Scientist: The binder covers a helical surface, rich in leucine and methionine and edged with charged residues, on a DnaJ domain heat shock protein from Pseudobacteroides.

The target sequence, possibly one domain of that protein, is: MGNEELNLMLEKLTKLRDQLVKLNEKTGALDRARGMREEILKVGWKGIMEKYHPDVNTQDPAANELFKMYKFVYEDMKKKMMDM

The starting minibinder, 94 residues long, is: EREEDIEHAKKIVIKLQELVETLISDGLDEDGRKDVKKKMKEISNELEKAFKKHDDDEEVKRILRFAEKLFDELEAEVFFLFFERERERERERE

Co-folded model of the target and the binder:
């Protein structure tokens, strides 16, 4: 009885994973997060600030938006490294 | 004992399913976004409790690790979805 429920949960989680893949195909959120993570690793946080920080881009709203997204990704990277 | 652990994991999986179904639906309004944030906090708390409680049942731990990985991916989806909707709301007010 308990093993059947565990198998049903595994099936459900697998279906949820498949649904998340389809959601990401629609939103691109995980792909964008991955690309931003790779760029941060390539140029460093200082490199991201030099490109997008509001103090450097005071007249560019699009750069400010990107900076907010990079900051979210950077903070998430630090959180997950501490959990390792 | 093992039945309680299995029921706890089942509850977490059900909450994850509800959260995913909510995110897939069109037309999340402010009330819907608040509900998503509430459900995420509940799932996070339940995962934390479950990992503290289950030291020696590897099959239950595998399910909980799978659920946790999916939850982490959901956090990223929610962030980008809600960030984009806040931008749309600001443009409409101008």

How do they fit together?

Colleague: Every structure and outcome here is computed, and none has been tested experimentally. Binder helix 1 lies along target M9, L13 and L16. Helix 3 runs from target L6 past L20 and L30 to M69 and F72. Each candidate mutates the best binder so far, the incumbent, and is judged against it.

Scientist: Is L23H with E77S harmful or helpful to the complex?

Colleague: Harmful, by prediction. Binder L23 has no consistent target contact, while E77 rests against target L23 and hydrogen-bonds to target T27. Serine may be too short to do either, but the candidate cannot be placed reliably, so the cause is uncertain.

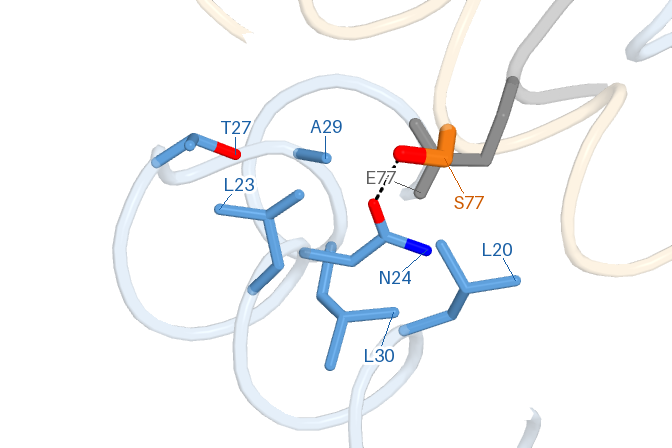
E77S near target L23 and T27, with the old side chain gray, the new one orange and target residues blue. These views use one predicted model apiece and draw its polar contacts as dashes; only those that persist from model to model count as bonds in the text.

Scientist: Does the candidate with A76T and F83I retain less affinity than the incumbent?

Colleague: No, it is predicted to hold more, and becomes the incumbent. Binder A76 only grazes target A29 and L30, whereas threonine settles against target L30 and F72. Binder I83 keeps the phenylalanine's partners, target E65, K68 and M69. Better filling at 76 is plausible, though neither mutation is tested alone.

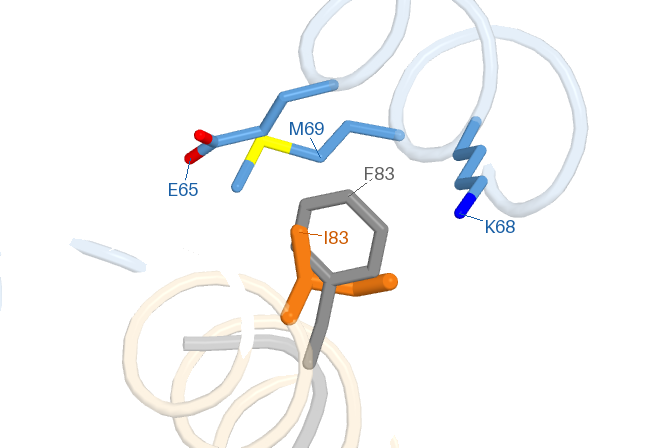
F83I beside target E65, K68 and M69.

Scientist: What's the verdict on K10I with I14D?

Colleague: Unfavourable, with far weaker predicted binding. Binder K10 only brushes target E5 and M9, and binder I14 brushes target K12. The candidate has no dependable pose, and such light contacts hardly explain that. Aspartate, a poor helix former, might unsettle helix 1.

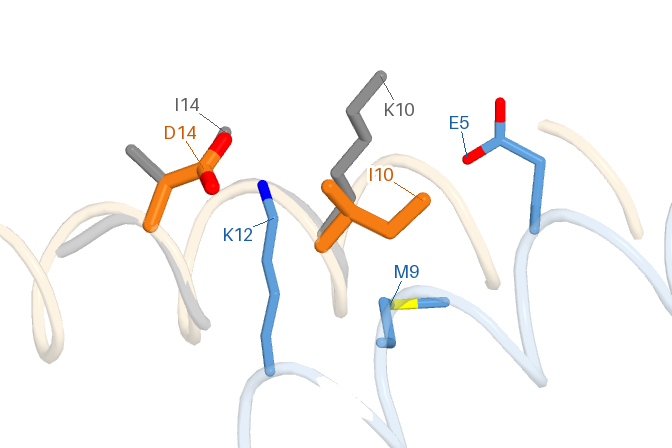
K10I and I14D overlaid on the incumbent's pose, near target E5, M9 and K12.

Scientist: Is the binder improved by L16K with D72E?

Colleague: It appears not; modelled binding worsens sharply. Binder L16 skims target L13 and L16, and binder D72 skims target K80. No convincing complex emerges afterwards. D72E is conservative, so I suspect the lysine, which puts a charge in hydrophobic surroundings.

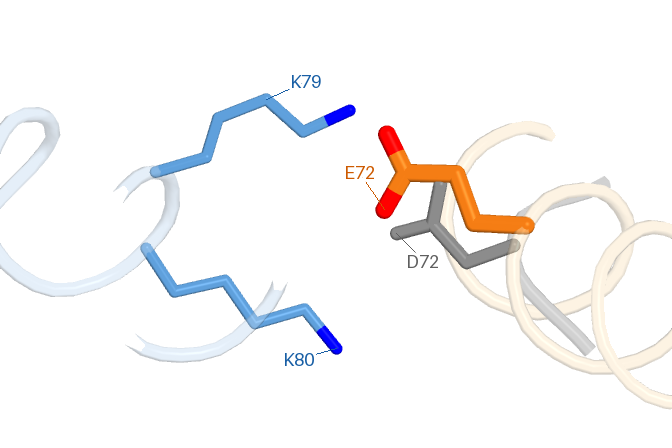
D72E overlaid on the incumbent's pose, near target K79 and K80.

Scientist: What happens to binding with F66L and F80L?

Colleague: It likely goes down, according to the prediction. Binder F66 covers target L10, L13, T14 and R17, while leucine keeps only L13. At binder 80, leucine holds target A29 and M69 but gives up A33, M36 and F72. Both patches thin out, so either could be responsible.

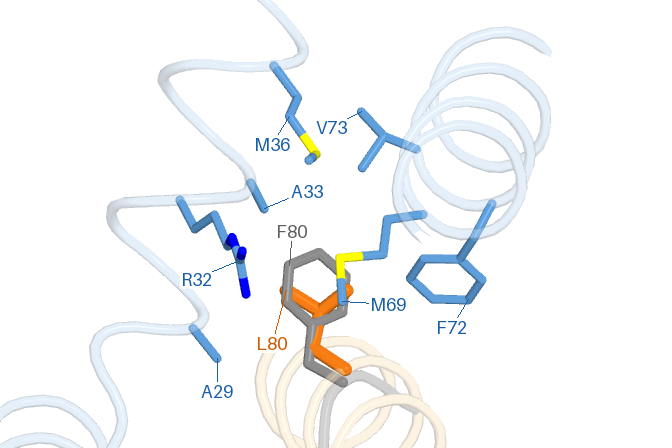
F80L among target A29, A33, M36, M69 and F72.

Scientist: Does F66V with E77L help or harm the complex?

Colleague: Neither; it is computed as roughly neutral, so the incumbent stays. Binder V66 reaches only target L13. Binder L77 loses the hydrogen bond to target T27 but lies against target L23 and A29. Apparently neither the ring nor that bond is essential, although new packing elsewhere could be compensating.

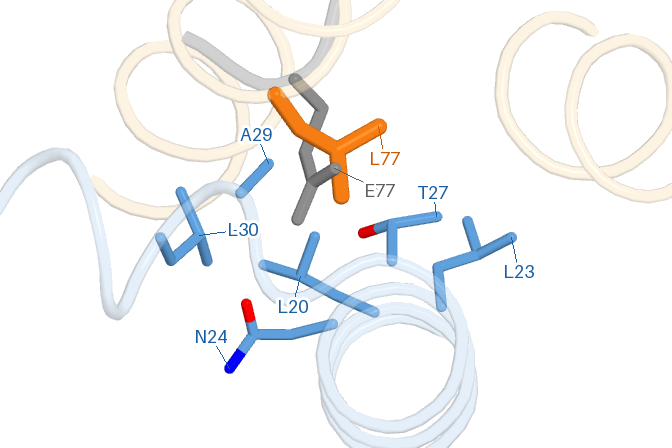
E77L beside target L23, T27 and A29.

Scientist: Do F66A and L70Y leave less affinity than the incumbent has?

Colleague: No, predicted affinity is about the same, and neither is kept. Binder A66 touches just target L13. Tyrosine at binder 70 keeps the leucine's partners, target L13, R17 and L20, and adds L16. One ring may be making up for the loss of another a helical turn away.

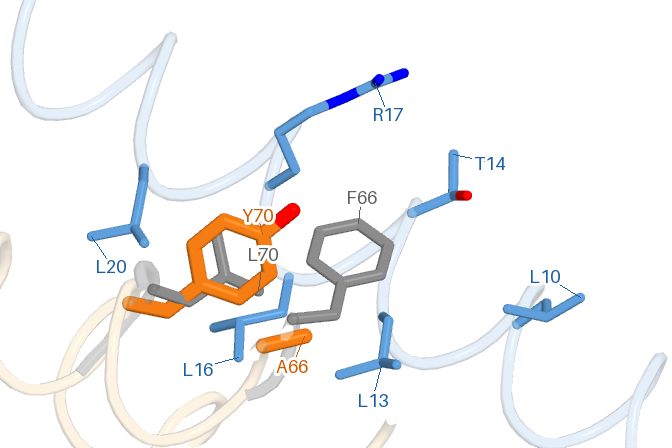
L70Y and F66A facing target L10, L13, L16, R17 and L20.

Scientist: What's the verdict on A9Y with E77K?

Colleague: Unfavourable, with much weaker binding expected. Binder 9 meets target M9 either way. Binder K77 spreads over target L20, L23, N24, A29 and L30 without the T27 hydrogen bond, while binder F66 and T76 lose packing. A positive charge among leucines, or a bulky tyrosine replacing alanine, may disturb the fit.

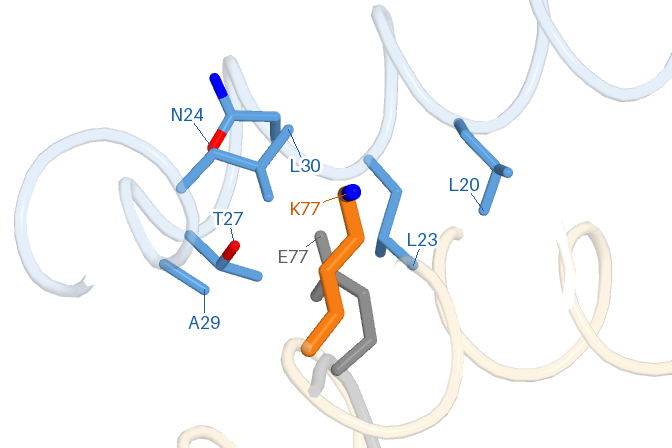
E77K among target L20, L23, N24, T27, A29 and L30.

Scientist: Is the binder improved by V60L with F66Y?

Colleague: It appears not; predicted binding hardly changes. Leucine at binder 60 turns a glancing contact with target L6 into packing. Binder Y66 retains target L10 and L13 but not T14 or R17. Position 66 again looks tolerant.

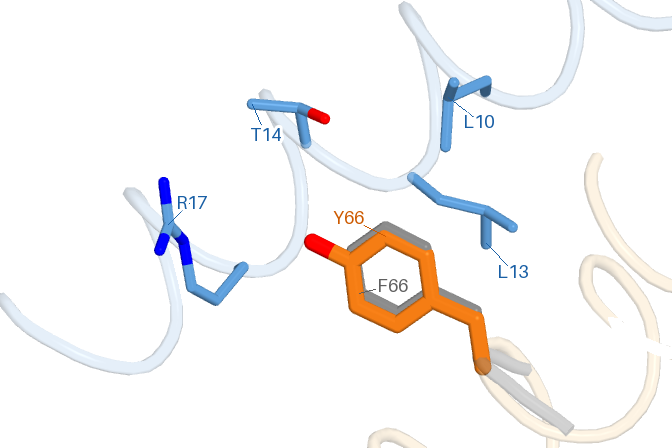
F66Y beside target L10, L13, T14 and R17.

Scientist: What happens to binding with I63V and E73L?

Colleague: It is expected to stay put. Binder 63 keeps target M9 and L10 and trades L13 for L6, remaining on hydrophobic ground. Binder 73 leans on target L30 as either glutamate or leucine, which suggests its charge matters little.

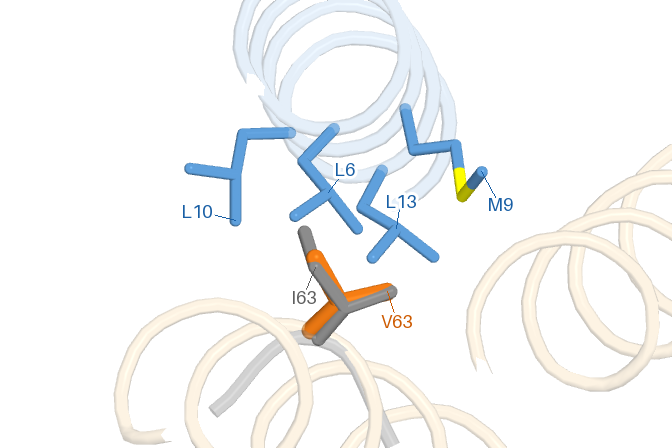
I63V near target L6, M9, L10 and L13.

Scientist: Is V20K with L70Y harmful or helpful?

Colleague: Helpful in the prediction, and both mutations join the incumbent. Binder K20 keeps the valine's contact with target L16 but drops Q19. Binder Y70 exchanges target L13 for L16 while holding R17 and L20, and binder A67 now meets target L13. The ring may cover this leucine patch better with binder F66 still present, but its share cannot be separated from the lysine's.

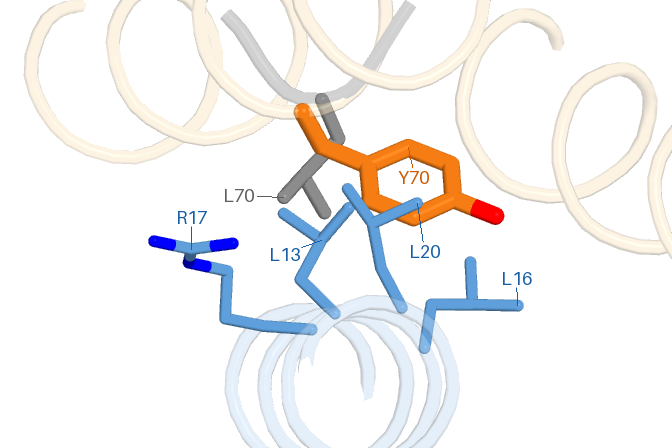
L70Y against target L13, L16, R17 and L20.

Scientist: Does the candidate with Y70L and T76I retain less affinity than this incumbent?

Colleague: No, it retains about the same computed affinity, and is not adopted. Binder L70 touches the tyrosine's partners plus target L13. Binder I76 adds target A29 and A33 to L30 and F72. Either both positions accept these alternatives, or a gain offsets a loss.

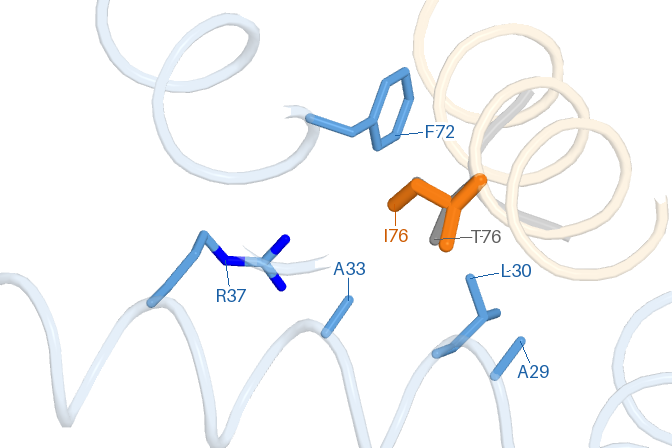
T76I among target A29, L30, A33 and F72.

Scientist: What's the verdict on E21D with I24V?

Colleague: Neutral. Modelled binding is essentially unchanged. Neither binder position holds a steady contact with the target before or after, and both mutations preserve the side chain's character, which probably accounts for it.

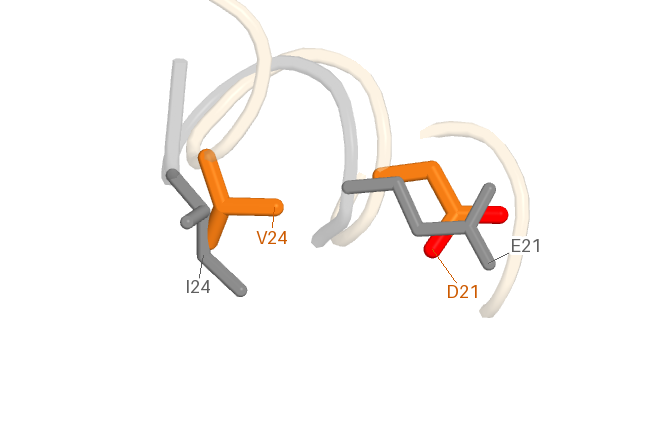
E21D and I24V, with no target residue near enough to draw.

Scientist: Is the binder improved by I63L with T76W?

Colleague: It appears not; predicted binding is far worse. Binder L63 swaps target L6 for L13. Binder W76 keeps target L30 and F72, adds A33 and R37, and hydrogen-bonds to target D76. Those gains don't explain the drop. Helix 1 contacts also rearrange, so perhaps the large ring strains the overall fit.

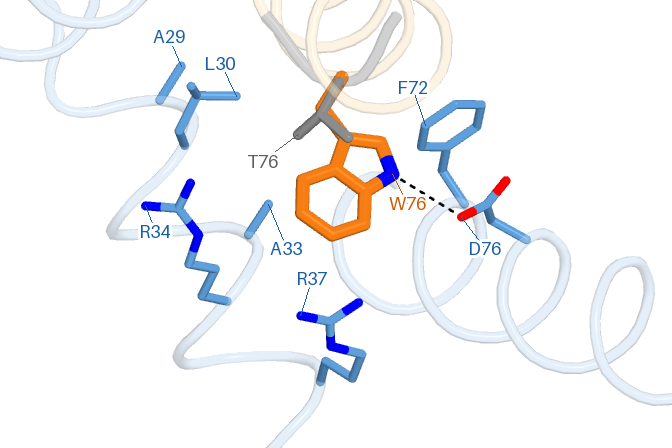
T76W among target L30, A33, R37, F72 and D76.

Scientist: What happens to binding with Y70D and E77D?

Colleague: It is predicted to fall steeply. The binder shifts, and its D70 touches only target L13, abandoning L16, R17 and L20. Binder D77 replaces the glutamate's packing and its bond to target T27 with a backbone hydrogen bond to target N24. Short, charged side chains probably cover these leucines poorly.

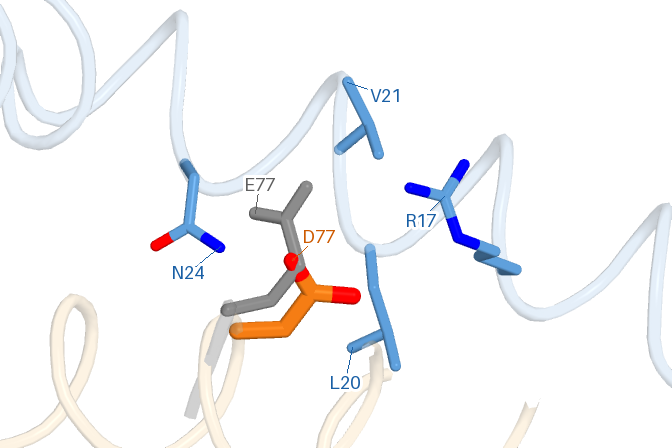
E77D near target R17, L20, V21 and N24, with the old binder overlaid on the new pose.

Scientist: Does F80E with E84K harm or help the complex?

Colleague: It does severe harm, by prediction. In the incumbent, F80 nestles among target A29, R32, A33 and M69, and binder E84 forms a salt bridge with target R32. The candidate finds no trustworthy pose. It would presumably bury a charge in a greasy hollow and turn an attraction into repulsion.

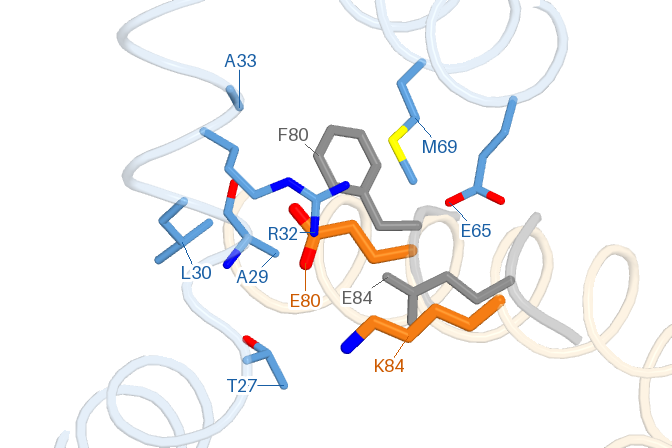
F80E and E84K overlaid on the incumbent's pose, near target A29, R32, A33, E65 and M69.

Scientist: Do K20Q and E75P leave less affinity than the incumbent has?

Colleague: Yes, far less is predicted. Binder K20 rests on target L16, and binder E75 scarcely reaches target F72; their replacements cannot be placed with confidence. Proline is the likelier culprit, since it breaks backbone hydrogen bonding within helix 3, but it is not tested alone.

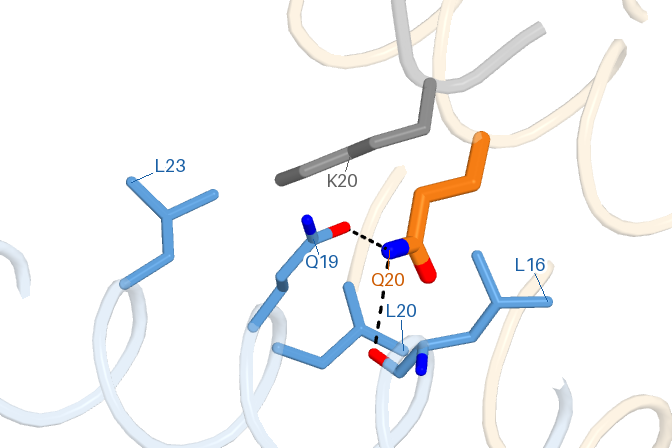
K20Q near target L16, Q19, L20 and L23.

Scientist: What's the verdict on Q17R with F80S?

Colleague: Unfavourable, with far weaker computed binding. Binder Q17 lies against target K12 and L16, so arginine could meet charge repulsion. Serine at binder 80 would vacate the hollow by target A33 and M69. No reliable pose confirms either idea, but every candidate replacing F80 so far fares worse.

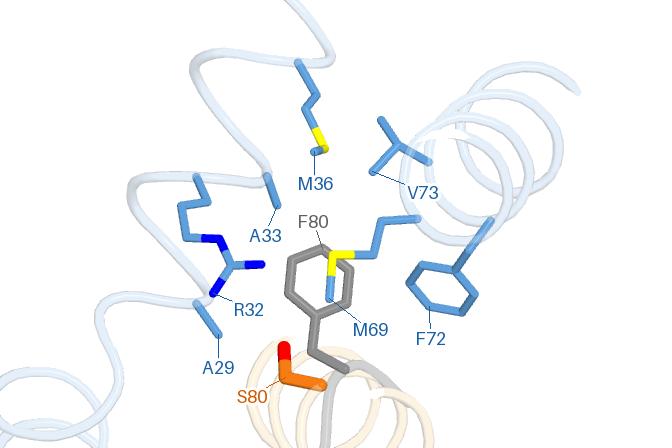
F80S overlaid on the incumbent's pose, near target A29, R32, A33 and M69.

Scientist: Is the binder improved by L81M with R87A?

Colleague: It appears so: predicted binding improves, and both are kept. Binder 81 has no stable target contact either way. Binder A87 still touches target E65 but loses the arginine's salt bridge to it and the contact with target A62. Meanwhile binder F80 gains target F72 and V73, and binder K10 pairs with target E5. The local contacts don't explain the benefit, which may come from subtle reseating.

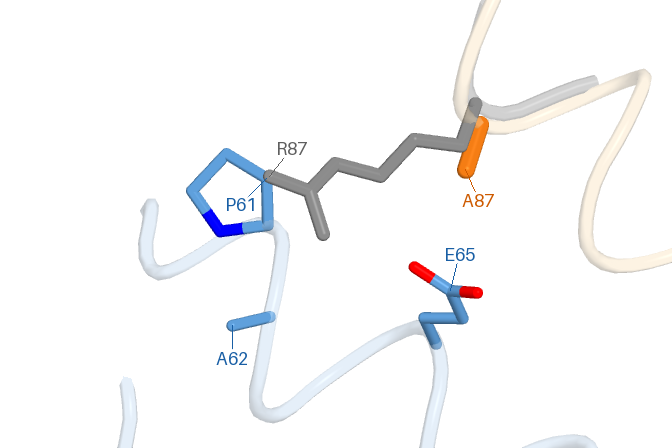
R87A beside target P61, A62 and E65.

Scientist: Which design is best overall?

Colleague: The one carrying V20K, L70Y, A76T, L81M, F83I and R87A. It is predicted to bind far better than the start, with a confidently modelled interface.

Its sequence is: EREEDIEHAKKIVIKLQELKETLISDGLDEDGRKDVKKKMKEISNELEKAFKKHDDDEEVKRILRFAEKYFDELETEVFFMFIEREAERERERE

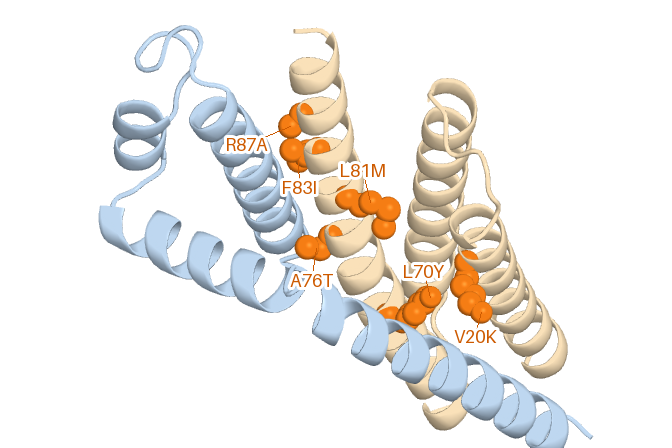
The whole final complex, with the target pale blue, the binder pale orange and side chains that differ from the start as orange spheres.

Scientist: So what does this target want from a binder?

Colleague: The predictions favor hydrophobic coverage from two intact helices, though paired mutations make each preference an inference. On helix 3, they favor phenylalanine at 80 for the hollow around target A33 and M69, threonine or isoleucine at 76 against target L30 and F72, and tyrosine or leucine at 70 over target L20. Binder 77 suits glutamate or leucine, both able to reach target L23. Binder 63 accepts isoleucine or valine, and 66 and 73 look permissive.

On helix 1, binder A9 and V13 cover target M9, and binder K20 lies on target L16 and hydrogen-bonds to target Q19. Salt bridges line the edges, from binder K10, D72 and E84 to target E5, K80 and R32 respectively.

The predictions disfavor candidates with smaller or charged residues at binder 80, aspartate at 14 or 70, serine, aspartate or lysine at 77, lysine at 16, tryptophan at 76, or proline within helix 3. Extra contacts alone do not ensure better predicted binding; size and polarity apparently have to suit the patch.